The target is RNA 2',3'-cyclic phosphodiesterase from Burkholderiales.

Target sequence: MEGVPSTRLFLALWPDPAIRHALRERRDAWDWPRGASPVHTDKLHLTLHFLGEIPSERLPELRRGFQVPFTPFTLSIGVPKLWPHGIAVLEPHEEPPELLDLHAKLSAALLALGLQPEARKYRPHVTLARRANNAAVPAQAPPLVWKIDGYALVESKPGDGGGYTVIQQY

Starting minibinder sequence: QDEDEFWKNFDRFLRLFKRLRRTLSRREIFEILERIFGPEVFRDLFRFFEQYFMFDGDEEEFLEYLDNQ

Predicted structure:
């Protein structure tokens, strides 16, 4: 598939403006060390599945294939953590069964499309910064209450001024 | 348990990538890494690598990160 047009894709919980503002404030509460790369406000999200490079001709098939049964839920998120290799994140206080069910249904949809989900345990989080080695983890603030009414298929465009574009809402 | 093994494998993945990039293309490197780790483990390592180290496309900062590990 090398040399064919491709699109970099992921499935995510996509913040509305109020949640995005709140996530930005949580990101900005850190005292980032020199060299850290905080995630731009417009890129803040909670990944369900990272798909990588997909042939662009498959987009219509994928858009249809990711329509799975969905139960709305509330996510309580706000636990700051520093993962190995300088990945600063905000984790849920607990993992709602509805979130894990959505992730599992999307894993099955990936398999039905001939794509392979990650084998490792799903660990929901919002990435706040990269290259944040040795950052001091801030005190935990009260949980951010995020109402989840859907999920999105998102395109990532690389390069100068690159960004994320929601190409399908579910 | 599985988390500790993932990080050990990822540390090794990064060290090998840094060494091999001196003489090989990215395609060649990833083919070798897939043979070393097997397809299932490689997939998880590569997804993490893509998502956290190549996702914004800042190759110079990525290479500097590798040099400091």
């Amino acid at each position: 598939m090398e040399g064919v047009p491709s699109t970099r894709l992921f499935l995510a919980l996509w913040p509305d403006p109020a949640i995005r503002h709140a996530l930005r404030e949580r990101r900005d509460a850190w005292d980032w060390p020199r060299g850290a790369s905080p995630v731009h406000t417009d890129k803040l999200h909670l990944t369900l599945h990272f798909l990588g490079e997909i042939p662009s001709e498959r987009l219509p098939e994928l858009r249809r294939g990711f329509q799975v049964p969905f139960t709305p839920f509330t996510l309580s998120i706000g636990v700051p953590k520093l993962w190995p290799h300088g990945i600063a994140v905000l984790e849920p206080h607990e993992e709602p069964p509805e979130l894990l069910d959505l992730h599992a249904k999307l894993s099955a949809a990936l398999l039905a499309l001939g794509l392979q989900p990650e084998a490792r345990k799903y660990r929901p989080h919002v990435t706040l910064a990269r290259r944040a080695n040795n950052a001091a983890v801030p005190a935990q603030a009260p949980p951010l209450v995020w109402k989840i009414d859907g999920y999105a298929l998102v395109e990532s465009k690389p390069g100068d001024g690159g960004g994320y574009t929601v190409i399908q809402q579910y | 348990q599985d988390e500790d093994e993932f990080w050990k494998n990822f540390d090794r993945f990064l060290r090998l990538f840094k060494r091999l990039r001196r003489t090989l293309s990215r395609r060649e490197i990833f083919e070798i890494l897939e043979r070393i780790f097997g397809p299932e483990v490689f997939r998880d390592l590569f997804r993490f690598f893509e998502q956290y180290f190549m996702f914004d496309g800042d190759e110079e900062e990525f290479l500097e990160y590798l040099d400091n590990q």

All structures and outcomes here are computed predictions, not measurements.

## Variant 1: E3Q

Before E3Q goes on the order sheet, does it hurt binding?

Prediction: No, it is essentially neutral. In the binder's first helix, E3 forms salt bridges with target R120 and R123, whereas uncharged glutamine only grazes R123. These charge pairs seem dispensable, and the starting design remains the best so far.

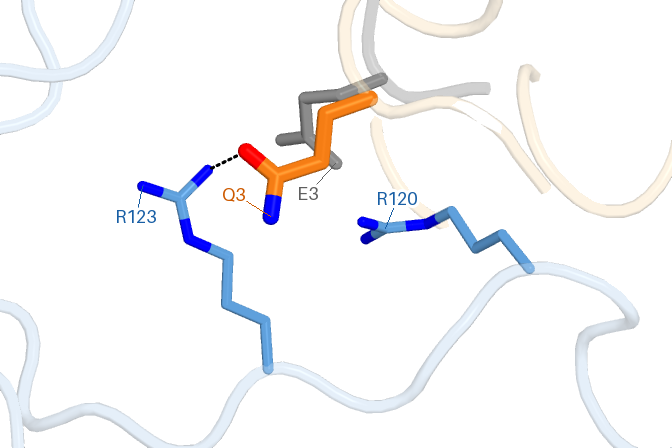
E3Q beside target R120 and R123, with the old side chain gray, the new one orange and target residues blue. Here and below, any dashes link polar atoms that lie close in one sampled model; the discussion ignores those that don't recur across predictions.

## Variant 2: R43I

Is the R43I variant predicted to bind more strongly?

Prediction: No, it appears comparable. R43, in the binder's third helix, rests against target Q116, while the shorter isoleucine only brushes Q116 and P117. The arginine's contact apparently contributes little. The substitution is not kept.

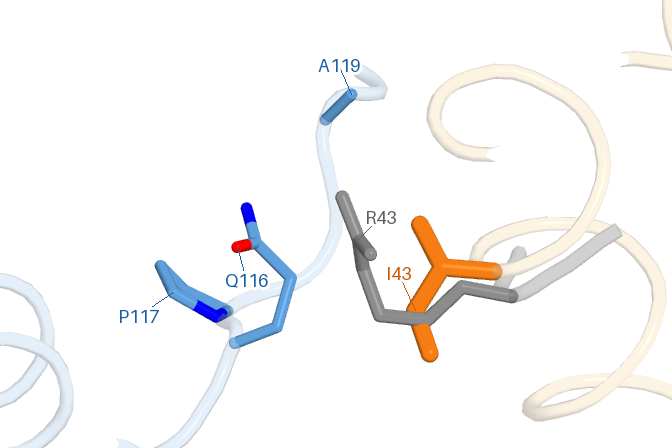
R43I with target Q116, P117 and A119.

## Variant 3: R27D

Does R27D make this a weaker binder?

Prediction: No, binding is about unchanged. R27, in the binder's second helix, has only a glancing contact with target E2, and aspartate makes no lasting contact. Reversing a charge this peripheral seems harmless, but it is not carried forward.

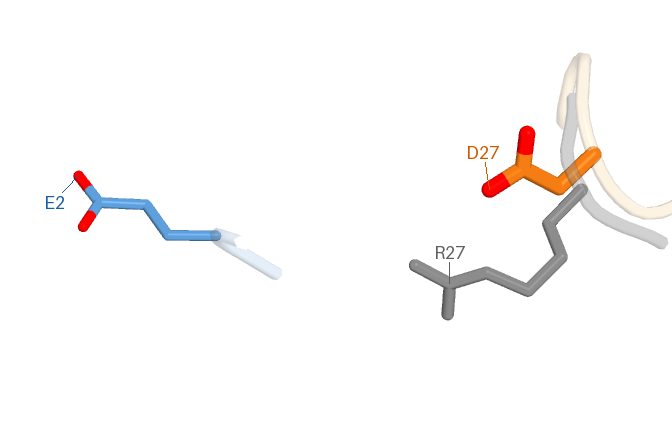
R27D with target E2.

## Variant 4: F10W

Does binding rise after F10W?

Prediction: No, it falls. Both the old and new rings lie against target H85 from the binder's first helix. The contacts do not clearly explain the decline, though tryptophan may be too bulky among the binder side chains gathered around that histidine. F10 stays.

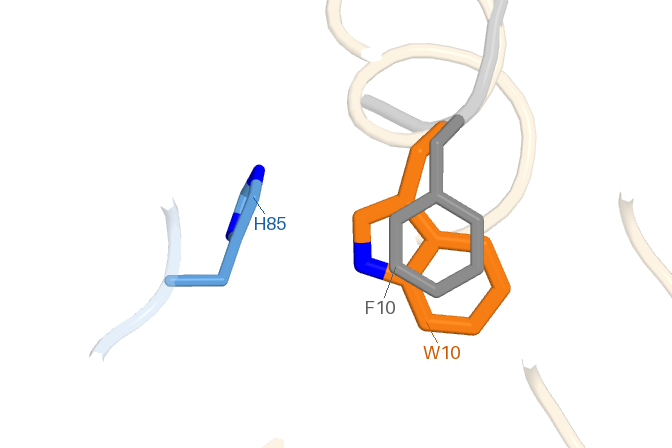
F10W with target H85.

## Variant 5: D44V and R47I

How does the variant with D44V and R47I stack up against the best design so far?

Prediction: Roughly level. In the binder's third helix, D44 hydrogen bonds to the backbone of target A119 and R120 but sits near the like-charged E118. Valine gives up both the bonds and the possible repulsion, retaining contact with R120. Isoleucine preserves R47's contacts with target F50 and E118 but loses its hydrogen bond to the L51 backbone. Gains and losses may cancel, and neither substitution is kept.

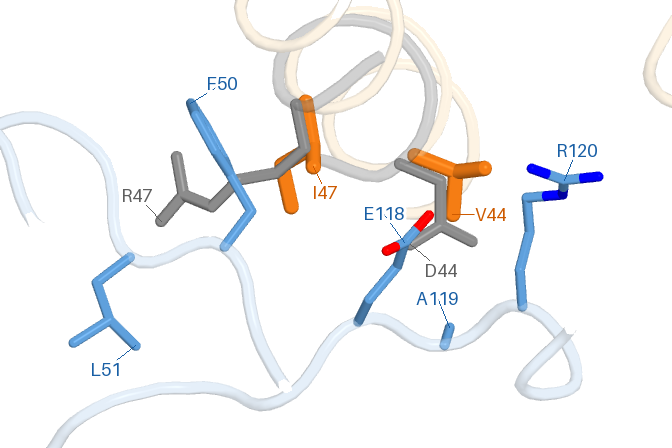
D44V and R47I with target F50, L51, E118, A119 and R120.

## Variant 6: D11K

Would ordering D11K mean giving up some binding?

Prediction: Yes, binding suffers badly. D11, in the binder's first helix, hydrogen bonds to target H85. With lysine, the binder cannot be placed reliably, so its new contacts are unknown. A plausible reason is that a long, positive side chain cannot accept a hydrogen bond from histidine as aspartate can. D11 stays.

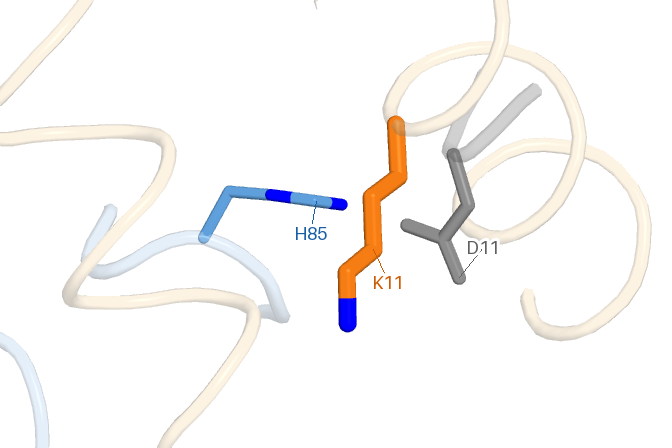
D11K with target H85, the variant being overlaid on the earlier design's pose.

## Variant 7: F48K

Should the F48K variant be expected to bind more strongly?

Prediction: No, it appears to bind more weakly. F48, in the binder's third helix, lightly touches target I87 and R120. Lysine gains a salt bridge with target E118 but brings its positive charge close to R120. That repulsion, or the loss of a hydrophobic ring that may support the binder's fold, could outweigh the gain. F48 stays.

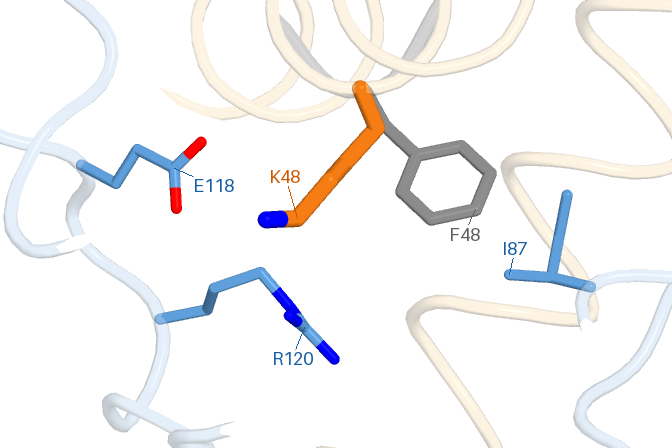
F48K with target I87, E118 and R120.

## Variant 8: R47N

Does R47N weaken the binder's hold on the target?

Prediction: No, it strengthens it. Asparagine maintains this third-helix position's contacts with target F50 and E118, and trades arginine's hydrogen bond to the L51 backbone for one to E118. A short polar side chain may suit the spot, since isoleucine, tried alongside D44V, made no such bond and brought no gain. R47N joins the best design so far.

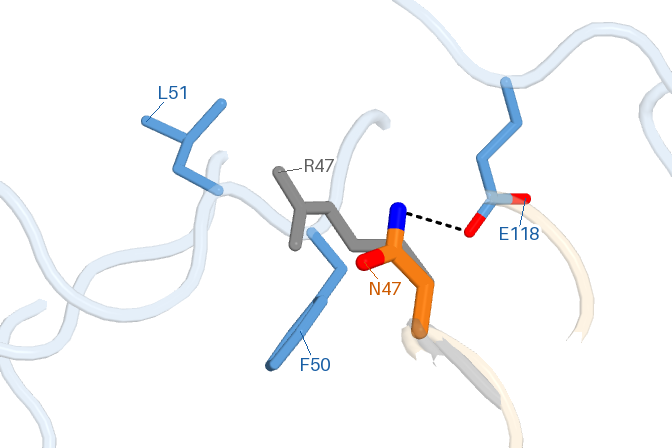
R47N with target F50, L51 and E118.

## Variant 9: R15K

Does binding go up with R15K?

Prediction: No, it stays flat. Neither arginine nor lysine at this position in the binder's first helix engages the target consistently, and the charge is conserved. R15 is retained.

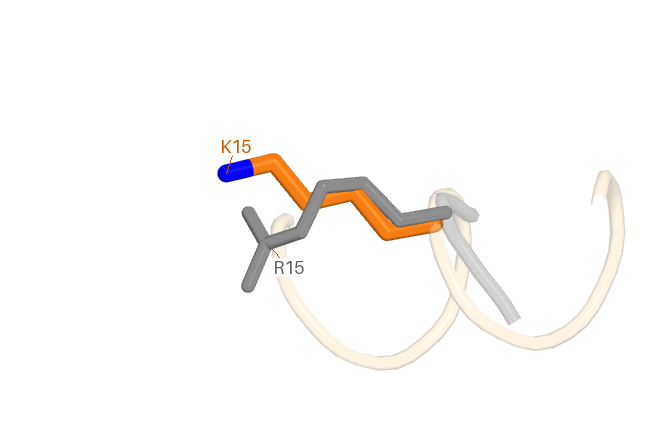
R15K, with no target residue close enough to draw.

## Variant 10: Q69R

Where does the Q69R variant stand against the best design so far?

Prediction: About level with it. The binder's last residue, Q69, skims target N133, while arginine reaches H85 and forms a hydrogen bond. A bond from a potentially mobile chain end may be worth little. The substitution is not kept.

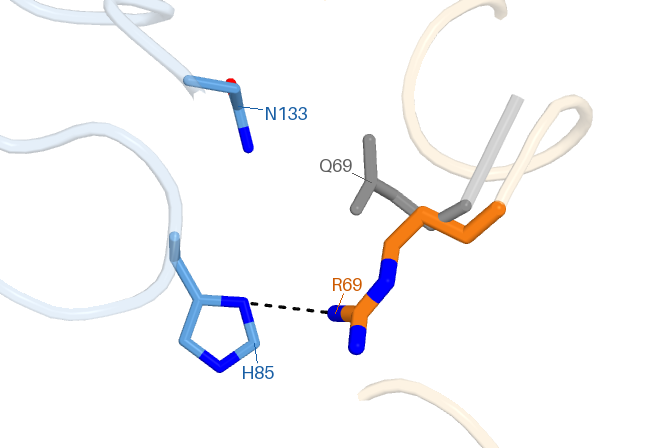
Q69R with target H85 and N133.

## Variant 11: R43K

If R43K goes on the order sheet, does binding suffer?

Prediction: No, it is essentially neutral. Lysine keeps the charge but touches target Q116 more lightly than arginine does. Together with the isoleucine result, this suggests that binder position 43 is tolerant. R43 stays.

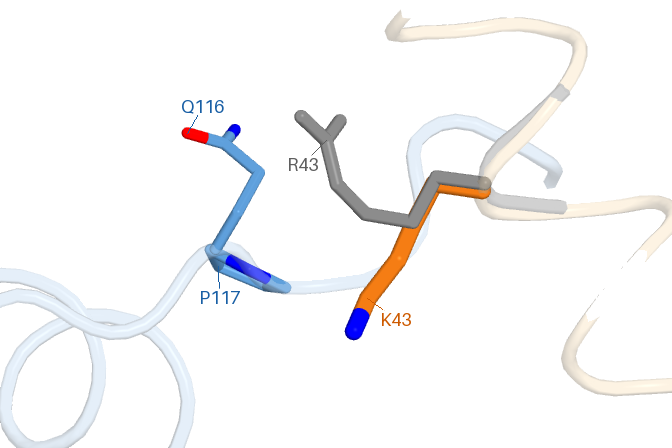
R43K with target Q116 and P117.

## Variant 12: Y52E and F55P

Is the variant with Y52E and F55P predicted to bind more strongly?

Prediction: Yes, it appears to. At the end of the binder's third helix, glutamate keeps Y52's contacts with target I87 and T127 and its backbone hydrogen bond to R130. It exchanges a hydrogen bond to H125 for one to T127, and adds a salt bridge with R130.

In the following loop, F55 lies against target R8 and F50. Proline instead meets R130, and its backbone hydrogen bonds to target S156 and Y164. Nearby, the binder's M54 backbone gains a bond to target R8, and binder D56 pairs with target K43. An acid facing arginine and a stiffer loop could both help, but their effects cannot be separated. Both substitutions are carried forward.

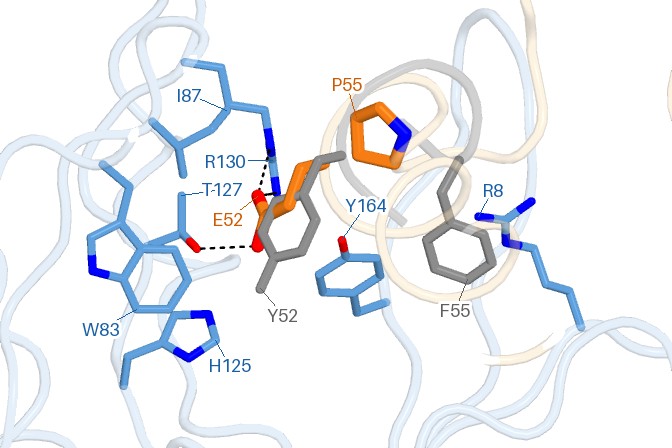
Y52E and F55P with target R8, W83, I87, H125, T127, R130 and Y164.

## Variant 13: W7L and G57R

Do W7L and G57R together make a weaker binder?

Prediction: Yes, a much weaker one. W7, in the binder's first helix, spans target W83, P84 and H85, whereas leucine reaches only P84. In the binder's loop, G57 just skirts target R8 and P158. Arginine presses against both and forms a salt bridge with target E53, but puts a positive charge beside R8. Lost aromatic contact, repulsion or the loss of glycine's flexibility could each be responsible. Neither substitution is kept.

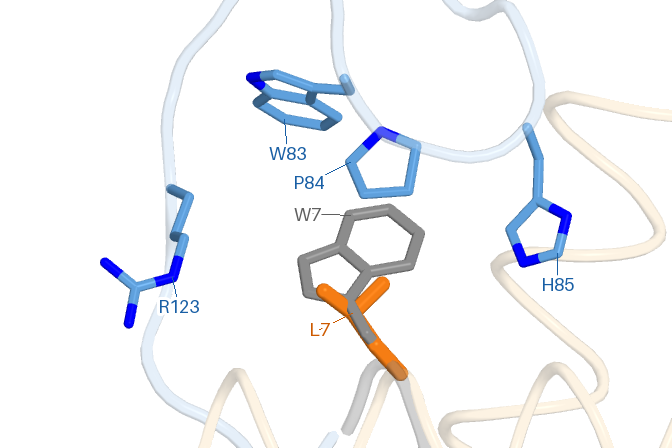
W7L with target W83, P84, H85 and R123.

## Variant 14: F10L

Is there a rise in binding after F10L?

Prediction: No, it stays about flat. Leucine lies against target H85 as phenylalanine does, although binder W7 loses its contact with that histidine. Given the decline with tryptophan, position 10 seems to accept a moderate hydrophobic side chain without needing a ring. F10 is retained.

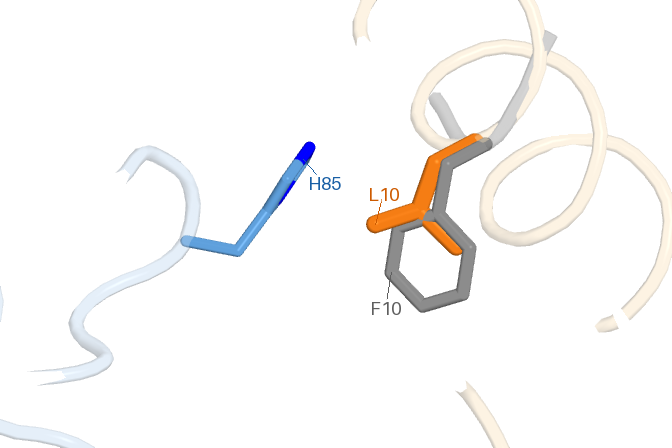
F10L with target H85.

## Variant 15: I29A

How does the I29A variant compare with the best design so far?

Prediction: It comes out ahead. Neither isoleucine nor alanine at this site in the binder's second helix has a persistent target contact, so direct contacts do not explain the gain. In the fourth helix, binder E64 now rests against target R131, and Y65 shifts its packing from R131 to H85. The smaller side chain may let the helices settle differently. I29A is carried forward.

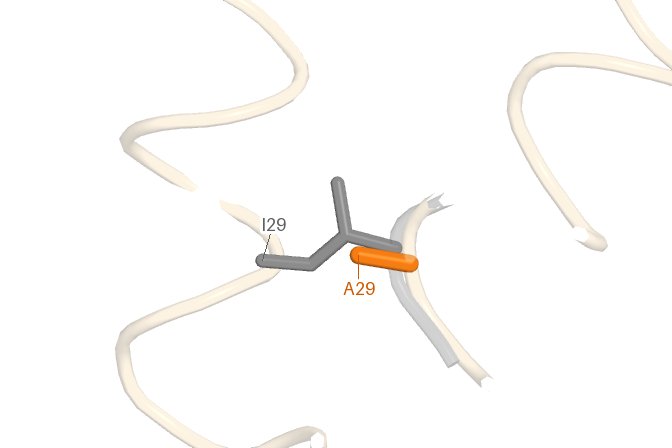
I29A, with no target residue near enough to be shown.

## Variant 16: E52Y and P55F

Before E52Y and P55F are ordered together, are they expected to hurt binding?

Prediction: Yes, severely. Restoring the binder's original tyrosine brings back the hydrogen bond to target H125, but removes the bond to T127 and both the salt bridge and backbone bond with R130. Phenylalanine only brushes R130 and lacks proline's backbone bond to target S156. Binder Y65 also loses its hold on target H85. This supports E52 and P55 as a pair, without showing which matters more, and both stay.

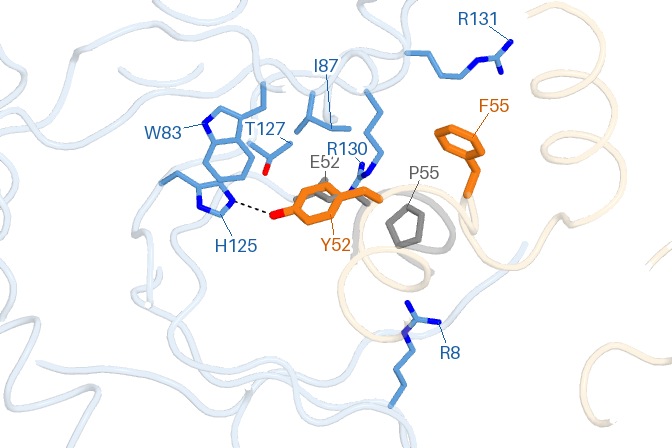
E52Y and P55F with target R8, W83, I87, H125, T127, R130 and R131.

## Variant 17: E40N

Is stronger binding predicted for the E40N variant?

Prediction: No, it appears comparable. E40, early in the binder's third helix, leans on target A119, which the shorter asparagine scarcely reaches. Neither this contact nor the charge seems important. E40 stays.

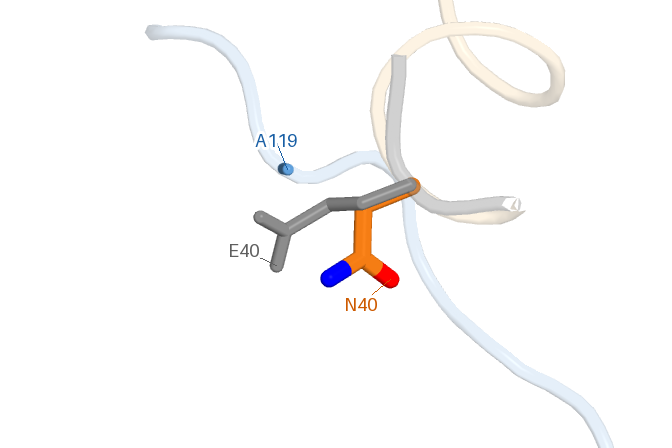
E40N with target A119.

## The best design overall

The best design carries I29A, R47N, Y52E and F55P. It is predicted to bind far better than the starting design, with a confidently modelled interface.

Final sequence: QDEDEFWKNFDRFLRLFKRLRRTLSRREAFEILERIFGPEVFRDLFNFFEQEFMPDGDEEEFLEYLDNQ

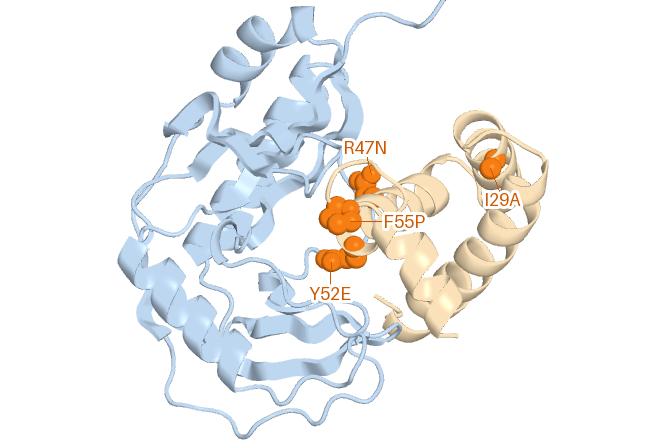
The final complex, with the target pale blue, the binder pale orange and side chains that differ from the start shown as orange spheres.

## What this target wants from a binder

The predictions favor surrounding target H85 with hydrophobic side chains and hydrogen-bonding partners. Binder W7, F10, L14, F53 and Y65 supply the packing, while D11 and Y65 supply the bonds. Position 11 fares far better with aspartate than lysine, and position 10 accepts phenylalanine or leucine.

Along the binder's third helix and the loop after it, they favor a short polar N47 beside target F50 and E118, a hydrophobic F48, and the combination of acidic E52 and P55 at target T127, R130 and S156. Other binder acids, including E50, D56 and E61, meet target R8, K43 and R131, though their individual worth is untested. Away from the interface, alanine is preferred to isoleucine at position 29.

The predictions argue against tryptophan at binder position 10, lysine at 11 or 48, W7L combined with G57R, and a return to aromatic residues at both 52 and 55. Positions 3, 15, 27, 40, 43 and 69 tolerate the substitutions tried, and an added salt bridge or hydrogen bond does not by itself ensure better predicted binding.